# Shaping a Nanobody Against an Archaeal Heavy Metal Transporter

Picture a lysine on a helix: a long, oily stalk with a positive charge at its tip. A partner can lean on the stalk, hydrogen-bond to the tip, or do both. We find such a lysine, among leucines, isoleucines and acidic residues, on today's target, a heavy metal transporter from Archaea, or possibly one domain of it.

Here is the target: MSVLELSYICIKSFILLIRMVKIEIKTKGMHCTSCEILVKDSLMEAGVDKVEASYKSGIISVDFDENKISKEDIIKIIKLEGYEIE

And here is our starting binder, a 122-residue nanobody: QVQLQESGGGLVQAGGSLRLSCAASGNFLIILESGWYRQAPGKEREFVASIQRRGGANYADSVKGRFTISRDNAKNTVYLQMNSLKPEDTAVYYCAVEVIERGSDNDLTYYWGQGTQVTVSS

Folding the sequences together gives this model.
Amino acid sequence: MSVLELSYICIKSFILLIRMVKIEIKTKGMHCTSCEILVKDSLMEAGVDKVEASYKSGIISVDFDENKISKEDIIKIIKLEGYEIE
Amino acid sequence: QVQLQESGGGLVQAGGSLRLSCAASGNFLIILESGWYRQAPGKEREFVASIQRRGGANYADSVKGRFTISRDNAKNTVYLQMNSLKPEDTAVYYCAVEVIERGSDNDLTYYWGQGTQVTVSS
Repeated sequence: MSVLELSYICIKSFILLIRMVKIEIKTKGMHCTSCEILVKDSLMEAGVDKVEASYKSGIISVDFDENKISKEDIIKIIKLEGYEIE
Repeated sequence: QVQLQESGGGLVQAGGSLRLSCAASGNFLIILESGWYRQAPGKEREFVASIQRRGGANYADSVKGRFTISRDNAKNTVYLQMNSLKPEDTAVYYCAVEVIERGSDNDLTYYWGQGTQVTVSS
């Protein structure tokens, strides 16, 4: 195994680690701070890195690693909590 | 696929206690409902206890006040604390979970463990 091959593997691993993504999802149906807590808990349980949720704006902001969880799975969890995606 | 690993079974004298654990691993997003069932030799499998995602618990009448179900969502593990055990609690105890799997599949899926033997001697 060459030094170039080991360096290439390390570089690919580092690149994968910087694939953190932030998205904002506008929703309907969030009416209280308890709703914020529940949806935050569900997203953290599924493996996202950070969640901010506001029932007043209806916006859920999610930081996540695309290698661990997809945007589609995040939307699935939000719908599980009973919210509509705008 | 989801795999369930039960543990904590064994032999105990009447009046004793055991704590069963069921750890879930695999390709799931969320565990919705988890439960314990048991089957004694020559009998039908029967409900023991269940716990909903948000902490609501149900118990069979025969175990109320003696058994407590709980879950640790961070560890994807459900527990059954069994106190004041009686010989009639002797059975194979099965864990079951209702999950939402990762990906585009929206169907609810149920998985069962292989079971753990609980034997209560008089």

Every structure and outcome you will meet is computed, and none is measured at the bench. We number residues sequentially along each chain, without an antibody scheme. A script chooses the mutations, all in the nanobody, and each candidate is built on the best design so far and compared with it. At the outset, the nanobody has no reliably predicted position on the target.

## 1. I100L

We begin in CDR3 with I100L, and the predicted effect is positive. With isoleucine there is no trustworthy complex to inspect. With leucine one appears, although the binder's Leu100 only grazes the target's Lys76, Ile77 and Leu80. Leucine branches farther from the backbone, so it may let the loop settle more easily against this helix. We keep it.

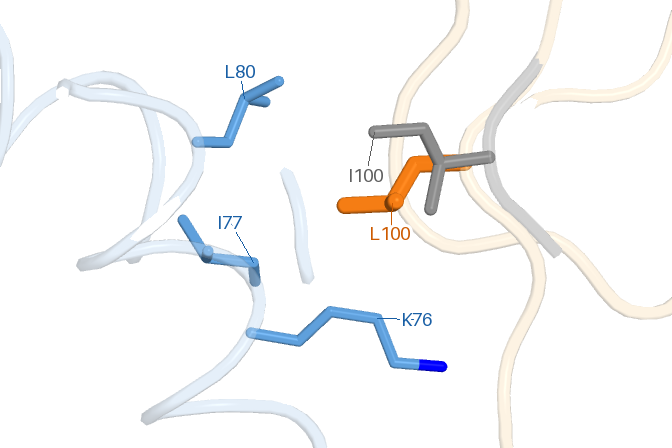
I100L, with the old side chain in gray, the new one in orange, and the target's Lys76, Ile77 and Leu80 in blue. Only one of the repeated predictions is pictured each time, with dashes for its possible hydrogen bonds; the text counts only contacts that most of the models share.

## 2. G103F

With G103F, also in CDR3, the modelled interaction gets stronger. The glycine's backbone hydrogen-bonds to the target's Asp73 and Lys76. Phenylalanine retains the Asp73 bond, gives up the other, and rests against the target loop of Asn67, Lys68, Ile69 and Ser70. A broad ring plausibly covers surface that glycine leaves bare.

Elsewhere, the binder's Leu29 now meets target Ile77, and its Arg102 bonds to the backbone of target Ala46. Phe103 stays.

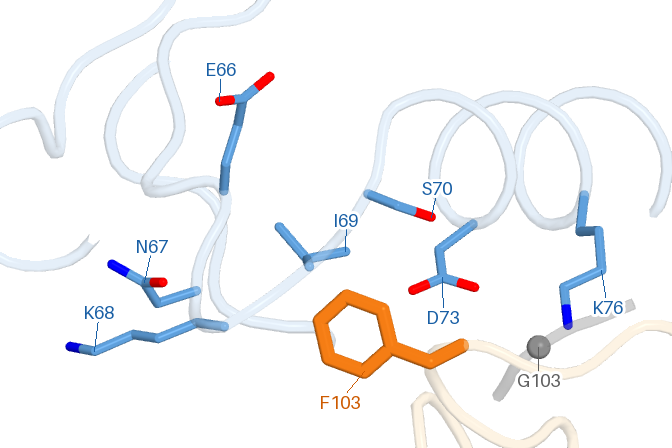
G103F beside target residues Glu66 through Ser70, Asp73 and Lys76.

## 3. S104G

Next door we try S104G, and the predicted effect is strongly negative. The binder's Ser104 uses its backbone to hydrogen-bond with target Lys76. Glycine has those same backbone atoms, yet the complex can no longer be modelled with confidence. Perhaps the added flexibility lets CDR3 wander from a useful shape. We retain serine.

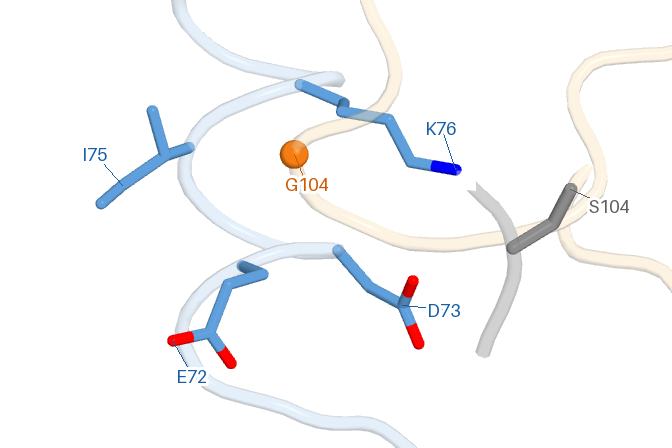
The S104G variant laid onto the earlier design's pose, with target Glu72, Asp73, Ile75 and Lys76.

## 4. D105P

D105P puts a proline into CDR3, and the modelled interaction gets weaker. The aspartate has no lasting contact with the target, and proline merely brushes target Lys76. Meanwhile the binder's Leu29, over in CDR1, comes away from target Ile77. Proline restricts the backbone, which may shift how the nanobody sits. We set this candidate aside.

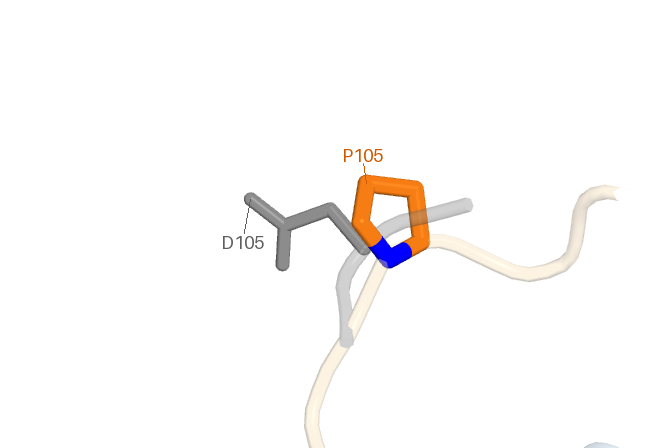
D105P, with no target residue close enough to draw.

## 5. R54H

Now to CDR2, where R54H has a negative predicted effect. Look at what the arginine does: it lies against target Leu38, hydrogen-bonds to Ser42 and forms a salt bridge with Glu81. Histidine still touches Leu38, but it loses Ser42 and offers Glu81 only a hydrogen bond.

Shorter and usually neutral, histidine seems a poor substitute here, even though the binder's Ile30 picks up a contact with target Ala46. Arg54 remains.

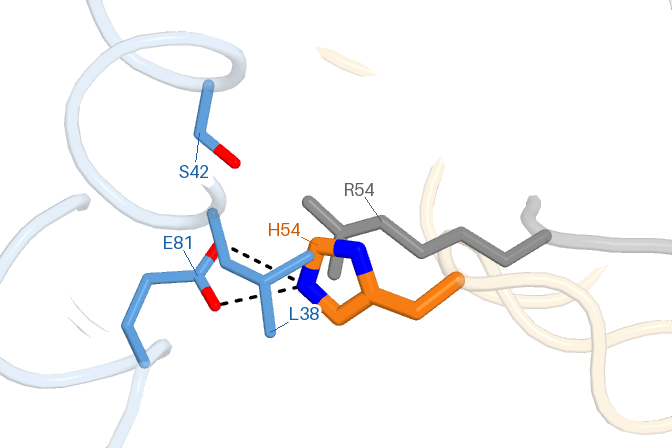
R54H with the target's Leu38, Ser42 and Glu81.

## 6. N106P

Back in CDR3, the modelled interaction weakens with N106P. The backbone of Asn106 hydrogen-bonds to target Lys76, whereas proline holds no consistent contact. The damage spreads, too: binder residues Leu29, Arg102 and Phe103 lose their respective contacts with target Ile77, Ala46 and Lys68. That pattern suggests a bent loop that disturbs the wider fit, and we stay with asparagine.

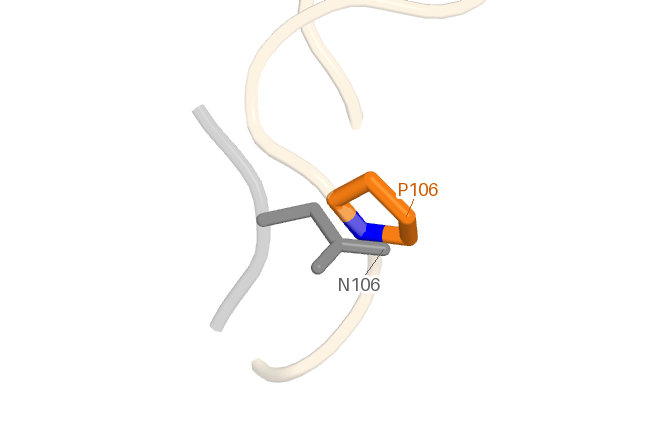
N106P, with no target residue within drawing range.

## 7. Y110T

Y110T trades a large aromatic residue late in CDR3 for a small polar one, and the predicted effect is neutral. Neither side chain engages the target consistently, which probably explains the indifference. The best design so far keeps its tyrosine.

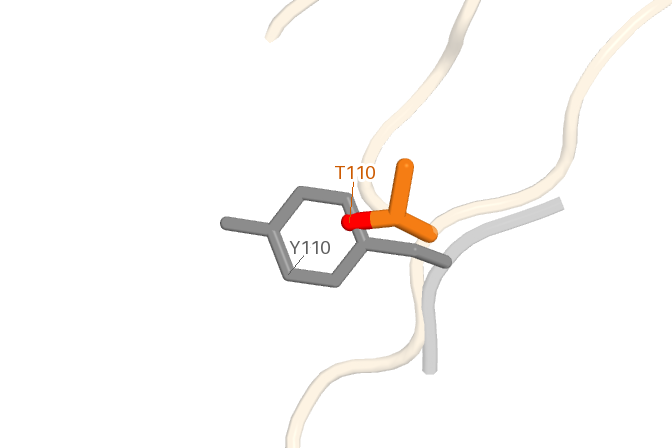
Y110T, shown without target residues because none lies close enough.

## 8. R53Y

For R53Y, in CDR2, the predicted effect is negative. The binder's Arg53 hydrogen-bonds to target Ser42 and forms salt bridges with Glu45 and Glu81. Tyrosine preserves the Ser42 bond, but it has no charge to offer the glutamates. We can infer that this acidic patch asks for more than a hydrogen-bonding group, and the arginine stays.

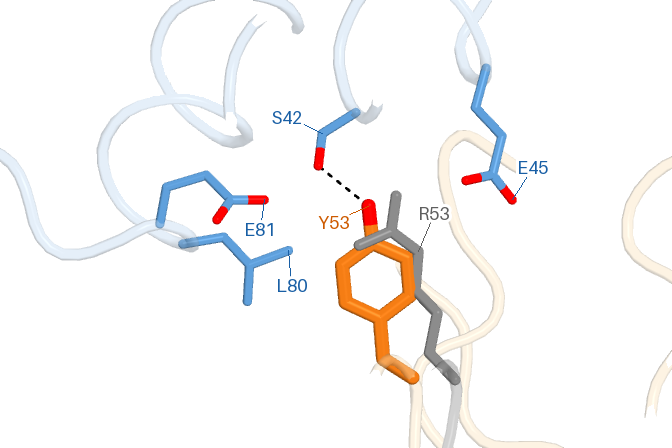
R53Y among the target's Ser42, Glu45, Leu80 and Glu81.

## 9. L100P

We return to CDR3 with L100P, and the modelled interaction gets much weaker. By now the binder's Leu100 rests against target Lys76, whose long hydrocarbon stalk suits it. With proline, no dependable arrangement of the complex emerges. Remember that isoleucine gave none either. Both constrain the backbone more than leucine does, so this position may need some freedom as well as reach. We hold on to leucine.

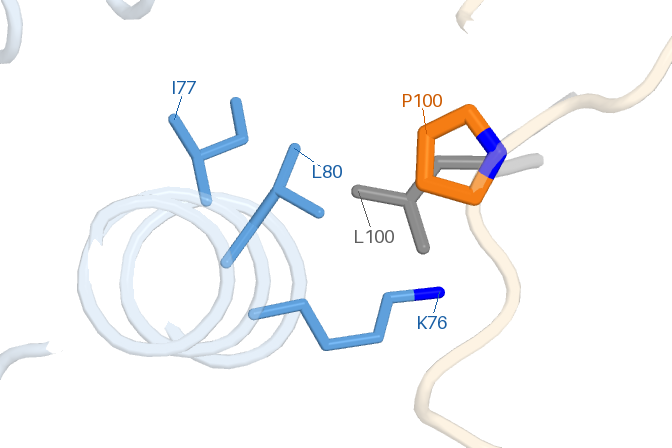
The L100P variant laid onto the earlier design's pose, near target Lys76, Ile77 and Leu80.

## 10. L32K and D105P

This candidate combines L32K in CDR1 with D105P in CDR3, and the predicted effect is positive. Lysine leans on target Leu80 just as leucine did, while position 105 has no regular target contact before or after. The binder's Leu100 gains a contact with Leu80, and its Leu29 loses one with target Ala46.

Because D105P alone was unfavorable in the same design, Lys32 appears to make the difference, at least alongside proline. Its stalk may preserve the packing while its tip tolerates water, but we never see L32K alone. Both mutations go forward.

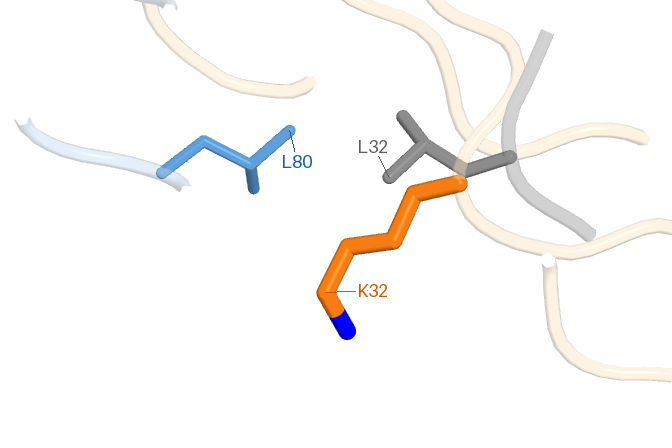
L32K next to the target's Leu80.

## 11. S104G

We revisit S104G in the updated design, and the modelled interaction gets weaker. This time there is a complex to examine. Glycine keeps the backbone hydrogen bond to target Lys76, but the binder's Asn106 loses its own bond to that lysine. This fits the idea that serine helps hold the neighboring backbone in place, so we leave it there.

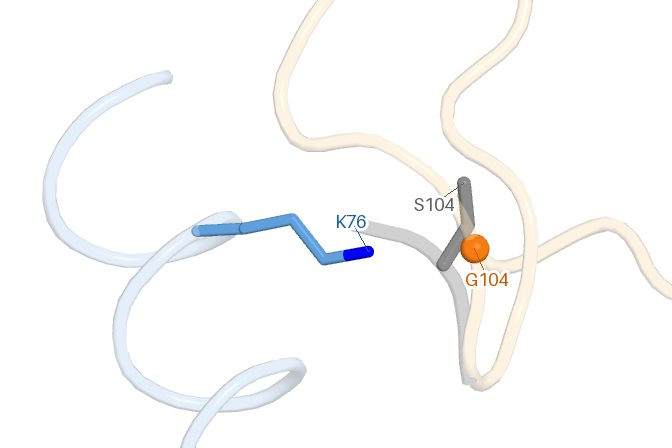
S104G with the target's Lys76.

## 12. R53S and E101N

Take R53S in CDR2 together with E101N in CDR3, and the predicted effect is sharply negative. Beforehand, Arg53 engages target Ser42, Glu45 and Glu81, and the backbone of Glu101 bonds to target Lys76. Afterward, the nanobody cannot be placed reliably. Losing the salt bridges is a plausible cause, but this candidate cannot divide the blame between its mutations. We take neither.

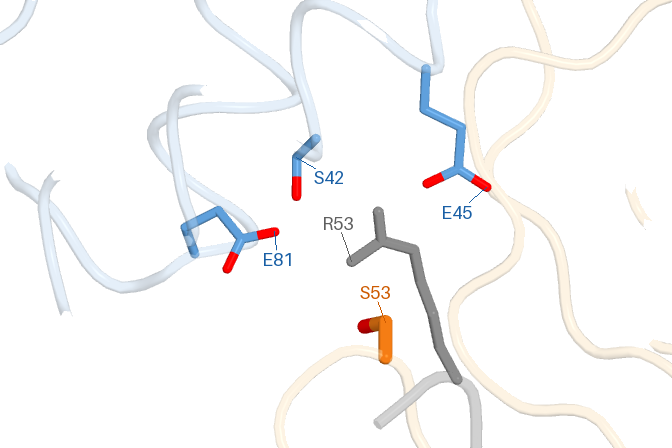
R53S with the target's Ser42, Glu45 and Glu81.

## 13. Y110T

Y110T comes around again, and the modelled interaction is essentially unchanged. As before, neither residue at this CDR3 position holds on to the target. The binder's Leu29 regains its contact with target Ala46, to no evident benefit. We continue with Tyr110.

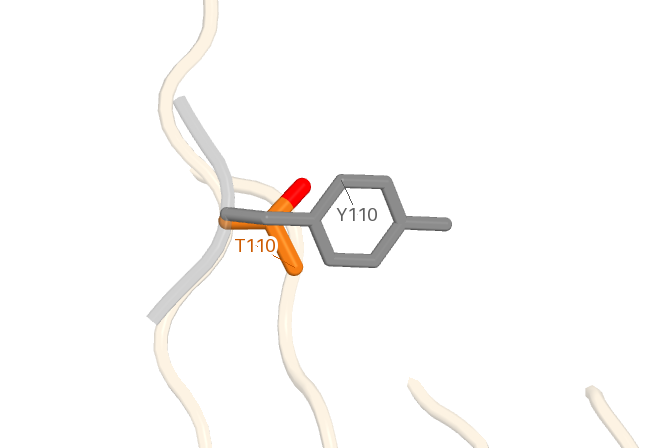
Y110T, with no target residue near enough to appear.

## 14. G56I and S104G

Pairing G56I in CDR2 with S104G in CDR3 makes the modelled interaction far weaker. Position 56 makes no stable target contact in either form, and Gly104 still bonds through its backbone to target Lys76. However, the binder's Asn106 again lets go of Lys76, and its Arg54 loses the hydrogen bond to target Ser42.

S104G alone cost less in this same design, so isoleucine probably adds to the harm, perhaps by straining a CDR2 turn that relies on glycine. Both mutations are dropped.

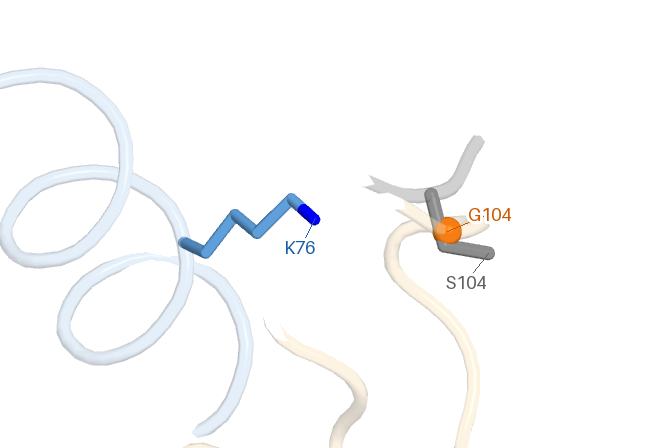
S104G near target Lys76, with the old binder laid onto the new pose.

## 15. F28I

In CDR1 we try F28I, and the predicted effect is positive. Neither phenylalanine nor isoleucine makes a persistent contact with the target, and the binder's Leu100 actually loses its contact with target Ile77. The contacts do not explain this gain. We carry Ile28 forward.

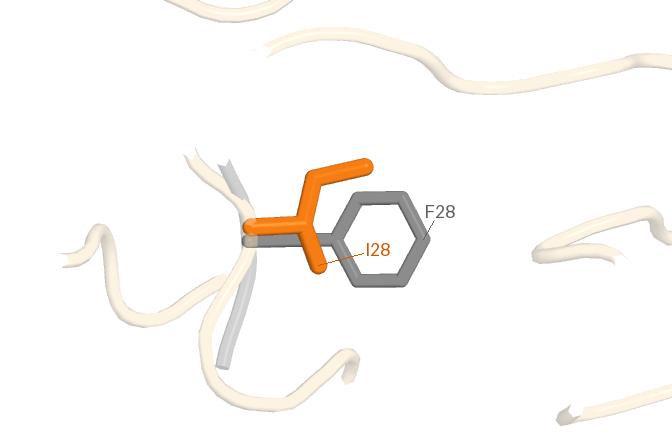
F28I, with no target residue close enough to be shown.

## 16. R53S

Here is R53S by itself, and the modelled interaction becomes weaker. The short, uncharged serine retains none of arginine's links to target Ser42, Glu45 and Glu81. Together with the tyrosine result, this points to a need for length and positive charge.

The loss is milder than when E101N came along, hinting that E101N also did harm, though the design has since gained Ile28. We keep Arg53.

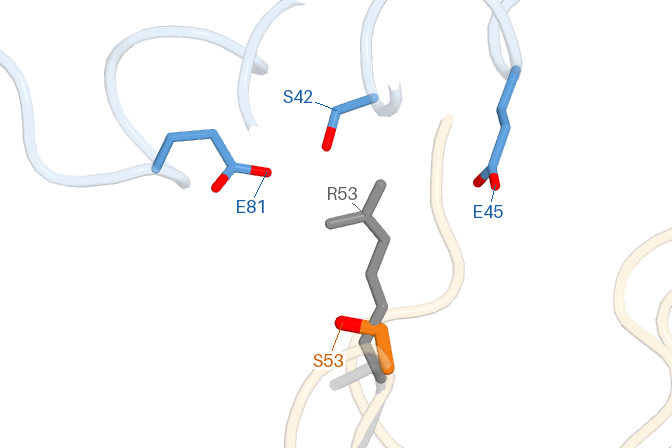
R53S facing target residues Ser42, Glu45 and Glu81.

## 17. F103E

With F103E in CDR3, the predicted effect is heavily negative. The backbone bond to target Asp73 survives, but the packing along the target loop from Asn67 to Ser70 disappears. Glutamate also brings its negative charge close to that of Asp73, and the binder's Asn106 loses its bond to target Lys76. Lost packing and repulsion likely compound each other. Phenylalanine keeps its place.

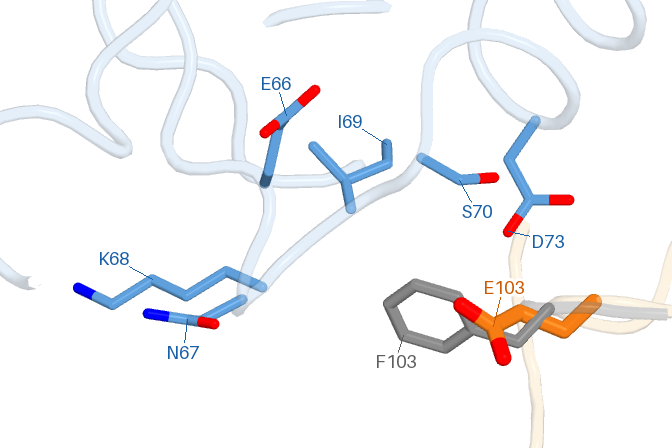
F103E with the target's Glu66 through Ser70 and Asp73.

## 18. R102N

R102N shortens a CDR3 side chain, and the modelled interaction gets considerably weaker. Arginine hydrogen-bonds to the target's backbone at Ala46 and Lys68. Asparagine only skims target Lys68 and Asp73, and a renewed contact between binder Leu29 and target Ala46 does not compensate. Asparagine can donate hydrogen bonds too, but it presumably cannot reach these partners. We retain Arg102.

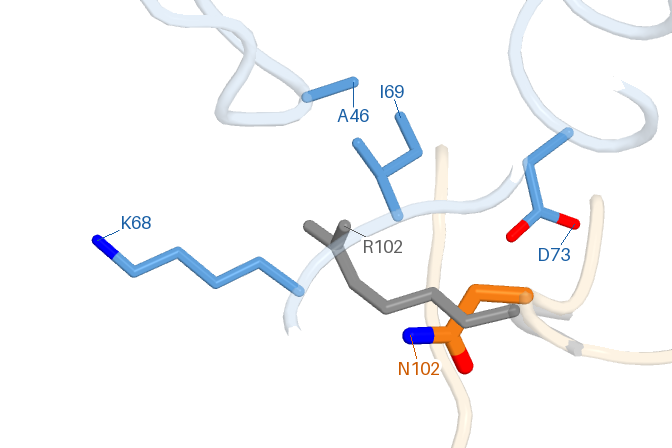
R102N with the target's Ala46, Lys68, Ile69 and Asp73.

## What the target wants

The best design overall is candidate 15, which carries F28I, L32K, I100L, G103F and D105P. Its interface is predicted with confidence, and its modelled interaction is far stronger than the starting design's.

Here is its sequence: QVQLQESGGGLVQAGGSLRLSCAASGNILIIKESGWYRQAPGKEREFVASIQRRGGANYADSVKGRFTISRDNAKNTVYLQMNSLKPEDTAVYYCAVEVLERFSPNDLTYYWGQGTQVTVSS

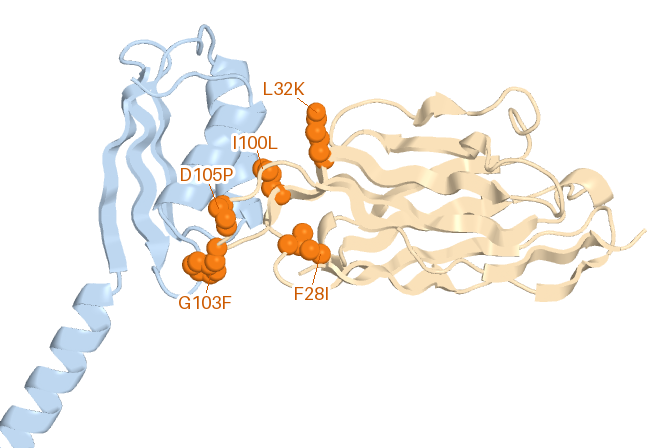
The final complex, with the target in pale blue, the binder in pale orange, and side chains that differ from the start as orange spheres.

So we come back to our lysine, the target's Lys76. The predictions favor a CDR3 that offers it backbone hydrogen bonds from Glu101, Ser104 and Asn106, with Leu100 resting alongside. They also favor hydrocarbon cover nearby: binder Leu29 meets target Ile69, Asp73 and Ile77, binder Ile30 meets Ile77 and Leu80, and binder Lys32, Leu100 and Leu108 all gather on Leu80.

For the target loop from Asn67 to Ser70, the predictions favor an aromatic ring at binder position 103, beside a long hydrogen-bond donor, Arg102, that reaches the target's backbone. For the patch of target Ser42, Glu45 and Glu81, they favor long, positive side chains, Arg53 and Arg54, with the latter also lying against target Leu38. The nanobody's framework adds a hydrogen bond from Asn73 to target Glu45.

What should you avoid? The predictions count against shorter or neutral replacements for those arginines, against an acid next to target Asp73, and against glycine at binder position 104 or proline at 100 or 106. They favor a binder that matches the target's charges, covers its oily surface, and keeps CDR3 shaped around Lys76.